Client: A tryptophan sits on a strand in the binding site of this target, a prophage protein from Bacillota. What suits the surface around it?

Target: MDIRINGVRIAASPSIFQPTILDLDNAETTVRTSNGVLNRDRVAVKRQIQVEWPPIPMPKISALLKQMSGVTFQLYYPDPMAGTYVTKSMYVGDRTAPMAFEKNGVVWWEGLKCTLTET

Starting minibinder: SEEKRRLYERLSEYQWPIFPVLGEEIGVDEELLEMDDKDFQRKFLEEMRKIVSSPEGREVLYRISEAAGISLEEAKELMKEFLREVEKRQ

Predicted structure:
Amino acid sequence: MDIRINGVRIAASPSIFQPTILDLDNAETTVRTSNGVLNRDRVAVKRQIQVEWPPIPMPKISALLKQMSGVTFQLYYPDPMAGTYVTKSMYVGDRTAPMAFEKNGVVWWEGLKCTLTET
Amino acid sequence: SEEKRRLYERLSEYQWPIFPVLGEEIGVDEELLEMDDKDFQRKFLEEMRKIVSSPEGREVLYRISEAAGISLEEAKELMKEFLREVEKRQ
């Protein structure tokens, strides 16, 4: 899988990369009628991506977090809904705090997960 | 050890705000990402030492302190403790 952030190869390959679709409605115009019928006013269809990583060595996790540190970034990835590679503007939503452990003189960080949401 | 675990738990809490600042300062690129993990870690630690030991590093420590929401003194001490712990392994 080829994943790039702002044109640069992602610093650590994820173990889970799950794109999903998020439908956005206009809350002020999405109403239920007196007969209980829902009138949706859909304004956008957005991508949301669940991402998880295997343990990452300390220097690489710093590079990875820098790649995702901007207010937004351009993500190039294989999109199953489009049937091809696409580039989308994304930001980091929910995220976990990874935990450190040491192995063979290197500090590793495990449990990094986040949600990428299309702007 | 218990002290190491507490240090790493604290670093875990600040991972998202602090590590991007450190990554920017070392100038991570594709050549560095292909480097052996121990060699890359050594280079990373050399840059961290410059940050905590030089007047030029004070601006970086300030950015870390603002990103993490801690005092400048706390940021400096956190980086020094991290350096000491990892350097025991070098």

Consultant: That is target W109, in a site mixing nonpolar and charged side chains. Every structure and outcome here comes from prediction, not measurement.

Client: The first trial swaps binder residues F19->Y, D39->M and Q41->L. F19, in helix 2, touches target I61, S62 and W109. In helix 4, D39 has no steady partner, while Q41 hydrogen-bonds to the target backbone at G105 and V107. How does it fare?

Consultant: Far worse than the start, with no reliable pose predicted. Burying a hydroxyl or losing hydrogen bonds could be responsible.

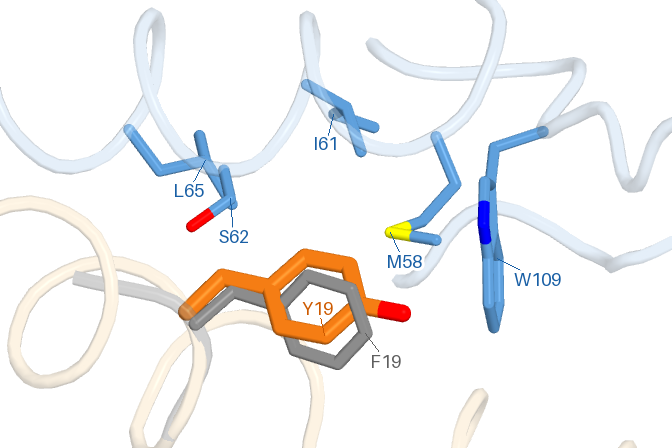
F19->Y near target I61, S62 and W109, with the old side chain gray, the new orange and target residues blue. Each close-up shows one of several predicted models, with close polar atoms joined by dashes; the text counts only contacts that most of the models share.

Client: Next come S12->V, W16->Q and F19->T. Binder S12 bonds to target P98's backbone; loop residue W16 nestles among target L65, M68, V92, R95, L112 and C114, bonding to T96's backbone. Does the hold change?

Consultant: Yes, the predicted hold is far weaker, with no dependable placement. Smaller polar groups probably cannot replace two aromatic rings.

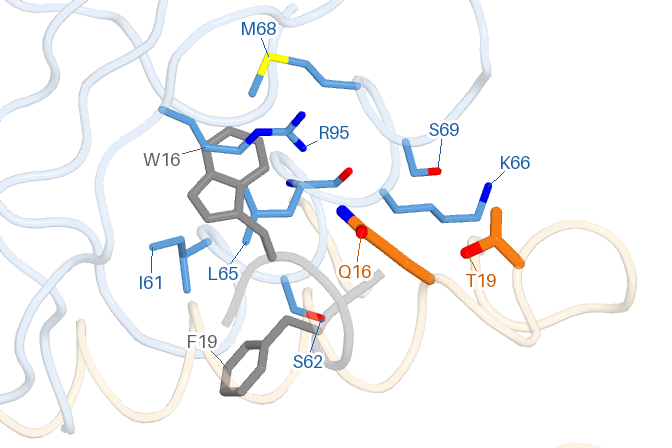
W16->Q and F19->T, overlaid on the earlier pose, near target I61, L65 and M68.

Client: Would W16->K with P20->R hurt the grip? Binder P20, in helix 2, rests against target L65, K66 and S69.

Consultant: Yes, predicted binding weakens sharply, and no convincing complex forms. Positive charges likely suit neither the nonpolar pocket nor target K66 and R95.

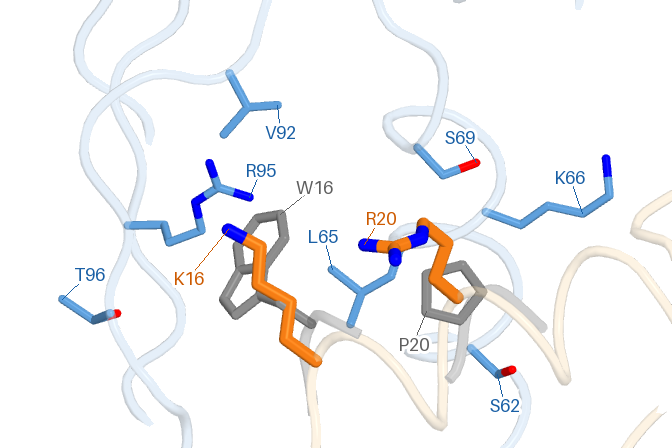
W16->K and P20->R, overlaid on the earlier pose, near target L65, K66 and R95.

Client: Take Q15->A and K38->E. Binder loop residue Q15 touches target L65, P98 and W109; K38, in helix 4, bonds to target N104's backbone. Tighter or looser?

Consultant: Much tighter, as modelled, making this the current lead. A15 touches target P98, E38 grazes target N104 and V106, and binder F19 gains target L65. Removing a polar amide from nonpolar surroundings may help, but neither swap is tested alone.

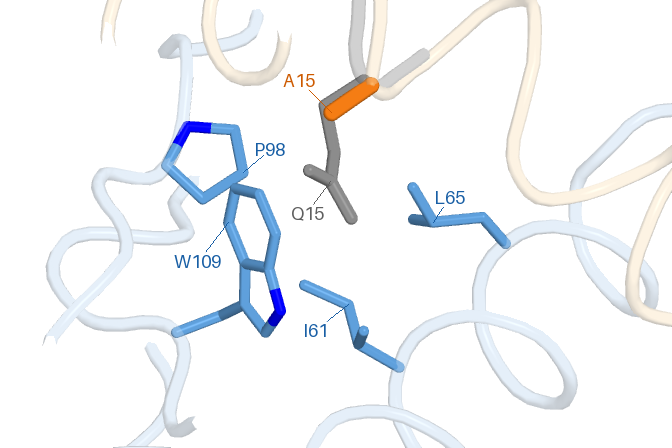
Q15->A near target L65, P98 and W109.

Client: How do W16->R, D37->L and Q41->L compare with that lead? Binder W16 fills its pocket, Q41 bonds to target backbone, and D37 forms a salt bridge with target K60.

Consultant: Far worse, with no trustworthy pose predicted. The pocket probably disfavors charge, and leucines cannot make those polar links.

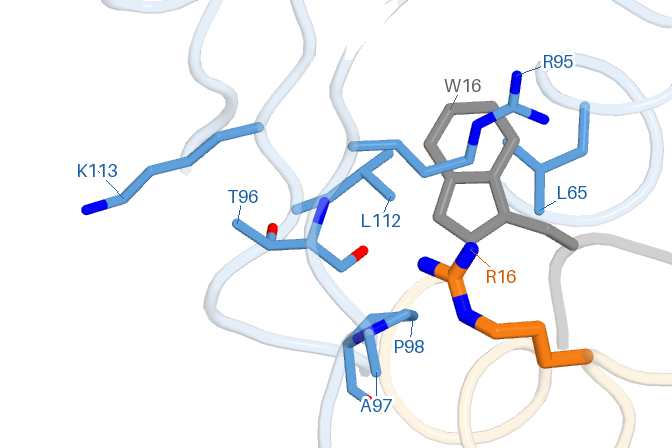
W16->R, overlaid on the earlier pose, near target L65, R95 and L112.

Client: Do E9->W, S12->L and E38->L alter the hold? In helix 1, E9 skims target M99 and S12 bonds to target P98; E38 lies lightly against the target.

Consultant: Yes, the computed hold drops steeply. W9 finds no steady partner, L12 meets target P98 and M99, and L38 meets target V106. Losing serine's hydrogen bond may matter, as may binder K4 and Y8 releasing target E102.

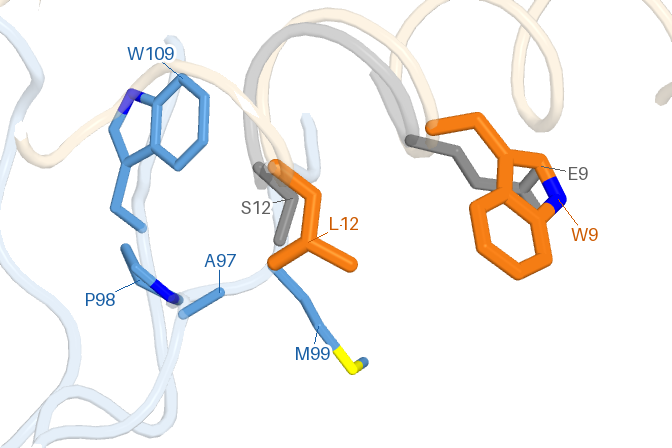
S12->L and E9->W near target P98 and M99.

Client: Would E30->Q and E38->Q weaken the grip? E30, in helix 3, only brushes target R9, as E38 does target N104 and V106.

Consultant: No, predicted binding holds steady, and the current lead stays. Q30 has no lasting contact; Q38 bonds to target N104's backbone and touches V106, without evident net benefit.

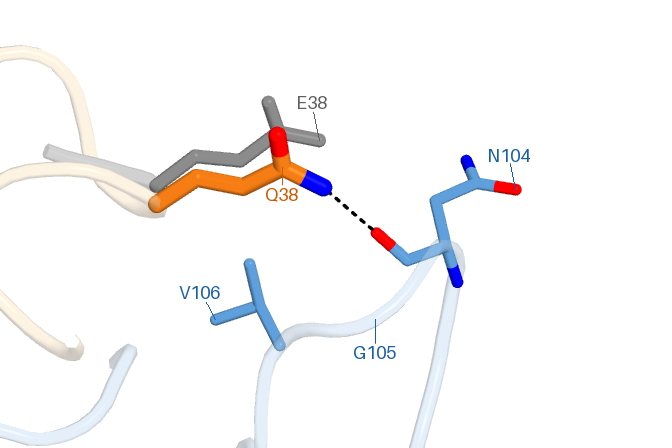
E38->Q near target N104, G105 and V106.

Client: With F19->V and P20->V, replacing two rings that lean on target L65, is binding tighter or looser?

Consultant: Far looser by prediction, without a settled pose. Valine probably lacks phenylalanine's reach and proline's backbone constraint.

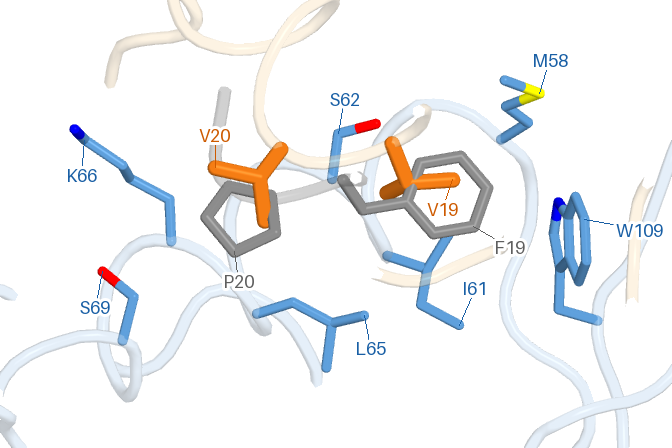
F19->V and P20->V near target L65, K66 and W109.

Client: How do E9->F and D29->S fare? Binder E9 skims target M99, and loop residue D29 has no steady contact.

Consultant: Better in the prediction, so both join the current lead. F9 lies against target A100 and W109. Helix 1 trades contacts: binder R6 pairs with target E110, while binder K4 loses its bridge to target E102. Added nonpolar contact plausibly helps, though S29 may contribute.

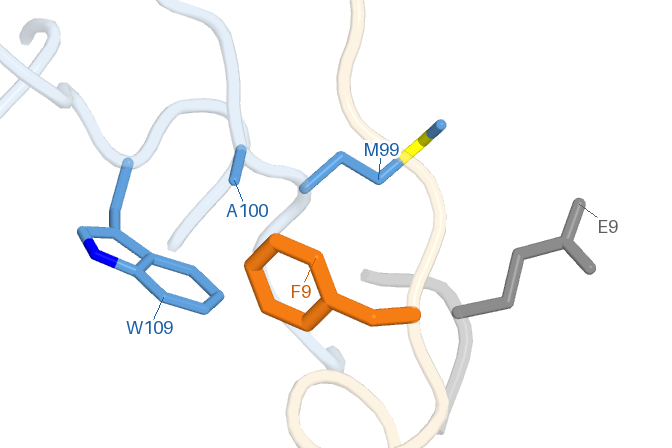
E9->F near target M99, A100 and W109.

Client: Does the hold differ with L22->Y and E38->S? L22, in helix 2, just reaches target S62, and E38 still grazes target N104 and V106.

Consultant: Yes, it is predicted to be far weaker, with no reliable placement. Such faint original contacts don't explain that.

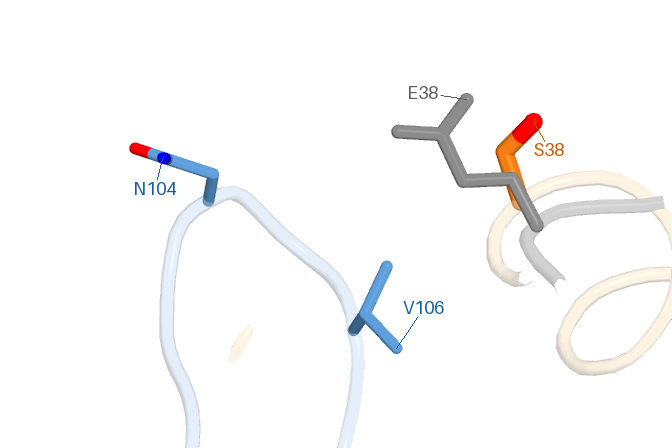
E38->S, overlaid on the earlier pose, near target N104 and V106.

Client: Would L32->T, E47->A and A67->V hurt the grip? They sit in binder helices 3, 4 and 5, without steady target contacts.

Consultant: No, the predicted grip improves, and all three enter the current lead. They still don't engage the target. Binder K4 regains target E102 and binder Y8 regains target A100, while the R6 bridge goes. Any benefit is presumably indirect.

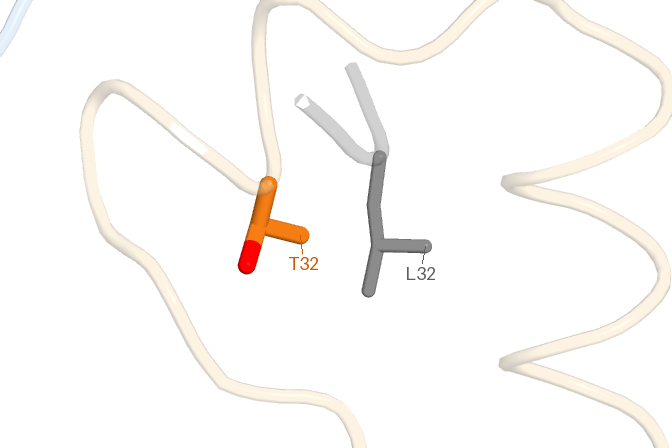
L32->T, with no target residue close enough to draw.

Client: Consider F19->E, G23->T and V28->H. Binder F19 now touches target M58, I61, L65 and W109; G23 skims target S62, A63 and K66; V28 meets target A63, K66 and Q67. Tighter or looser?

Consultant: Much looser, as computed, with no credible pose. Burying a charge and crowding the target helix are both plausible causes.

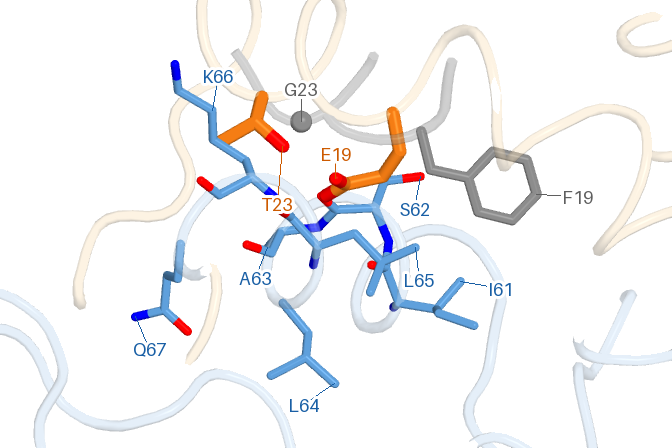
F19->E and G23->T, overlaid on the earlier pose, near target I61, S62 and L65.

Client: How about F19->L and G23->Y at those same spots, plus F44->I? Binder F44, in helix 4, covers target M58 and P59.

Consultant: Far worse, by prediction. L19 keeps most partners, Y23 presses on target S62, A63 and K66, and I44 retains only target M58. Binder V28 loses target A63 and K66, suggesting that tyrosine displaces it, though the smaller replacements may also cost.

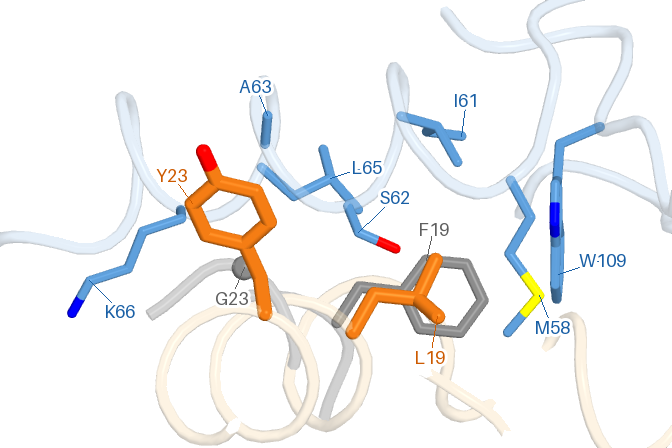
F19->L and G23->Y near target S62, A63, K66 and W109.

Client: Do W16->I and F82->L change the hold? Binder W16 occupies its pocket, and F82, in helix 6, touches target M58.

Consultant: Yes, the modelled hold weakens. L82 keeps its partner. I16 touches target L65, R95, A97 and P98, but loses M68, V92, L112, C114 and the T96 hydrogen bond. Nonpolar character alone seems insufficient there.

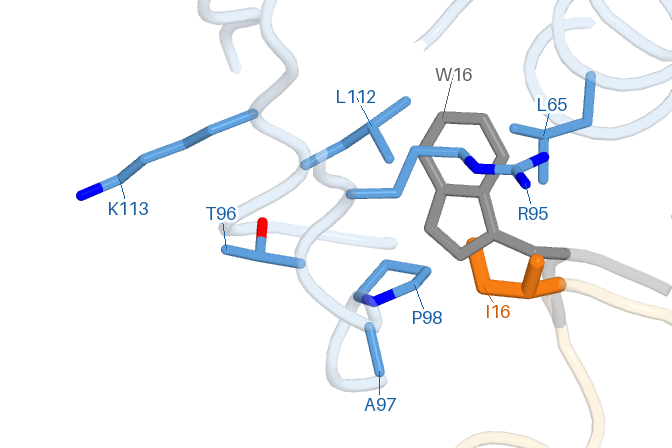
W16->I near target L65, R95, T96 and L112.

Client: Would F9->W and E30->D cost any grip? Binder F9 now rests on target M99; E30 touches target V8 and R9, with a salt bridge and a backbone hydrogen bond to the latter.

Consultant: No, expected binding is about equal, so the current lead stays. W9 keeps target M99 and D30 keeps both polar links, which probably explains the tie.

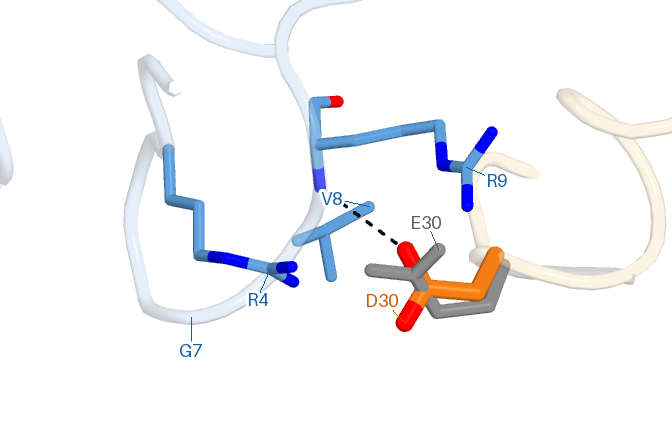
E30->D near target V8 and R9.

Client: And P20->E with E30->D, tighter or looser? Binder P20 still touches target L65, K66 and S69, and E30 pairs with target R9.

Consultant: Far looser in the prediction. E20 keeps only target S69, and D30 scarcely reaches target V8 and R9. Since D30 is tolerated alongside W9, replacing proline is the likelier cause.

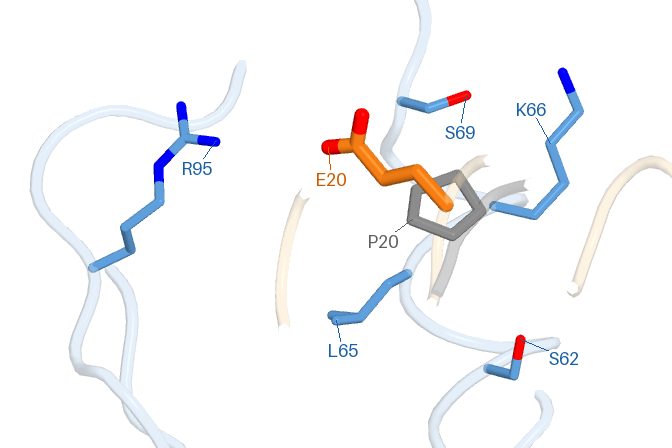
P20->E near target L65, K66 and S69.

Client: Which design is best overall?

Consultant: The one carrying Q15->A, K38->E, E9->F, D29->S, L32->T, E47->A and A67->V. It is predicted to bind far better than the start, with a confidently modelled interface.

Final sequence: SEEKRRLYFRLSEYAWPIFPVLGEEIGVSEETLEMDDEDFQRKFLEAMRKIVSSPEGREVLYRISEVAGISLEEAKELMKEFLREVEKRQ

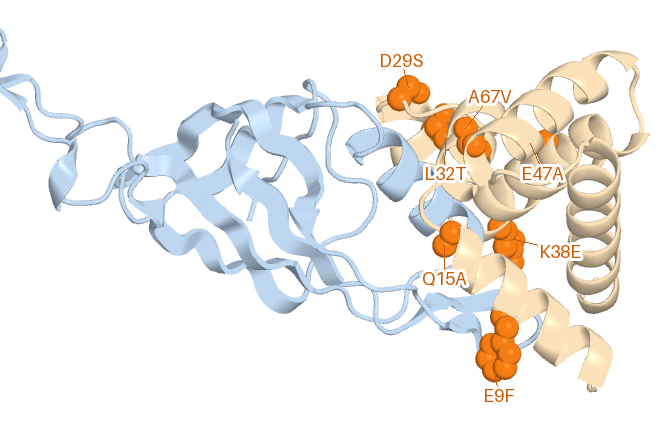
The final complex, with the target pale blue, the binder pale orange and changed side chains as orange spheres.

Client: So what does this target want?

Consultant: The predictions favor a core of binder W16, F19 and P20 around target L65: a tryptophan that fills the pocket and donates a hydrogen bond, a nonpolar ring against target W109, and a compact proline. They also favor small residues at binder positions 15 and 23, a hydrogen-bonding serine at 12 and an aromatic at 9. Around that core, binder K4 and R89 pair with target E102, binder E24 with target K66, and binder E30 and E34 with target R9.

Because the swaps come in groups, each preference is an inference. Still, the predictions argue against putting charge in the core, shrinking its aromatics or adding bulk at binder position 23.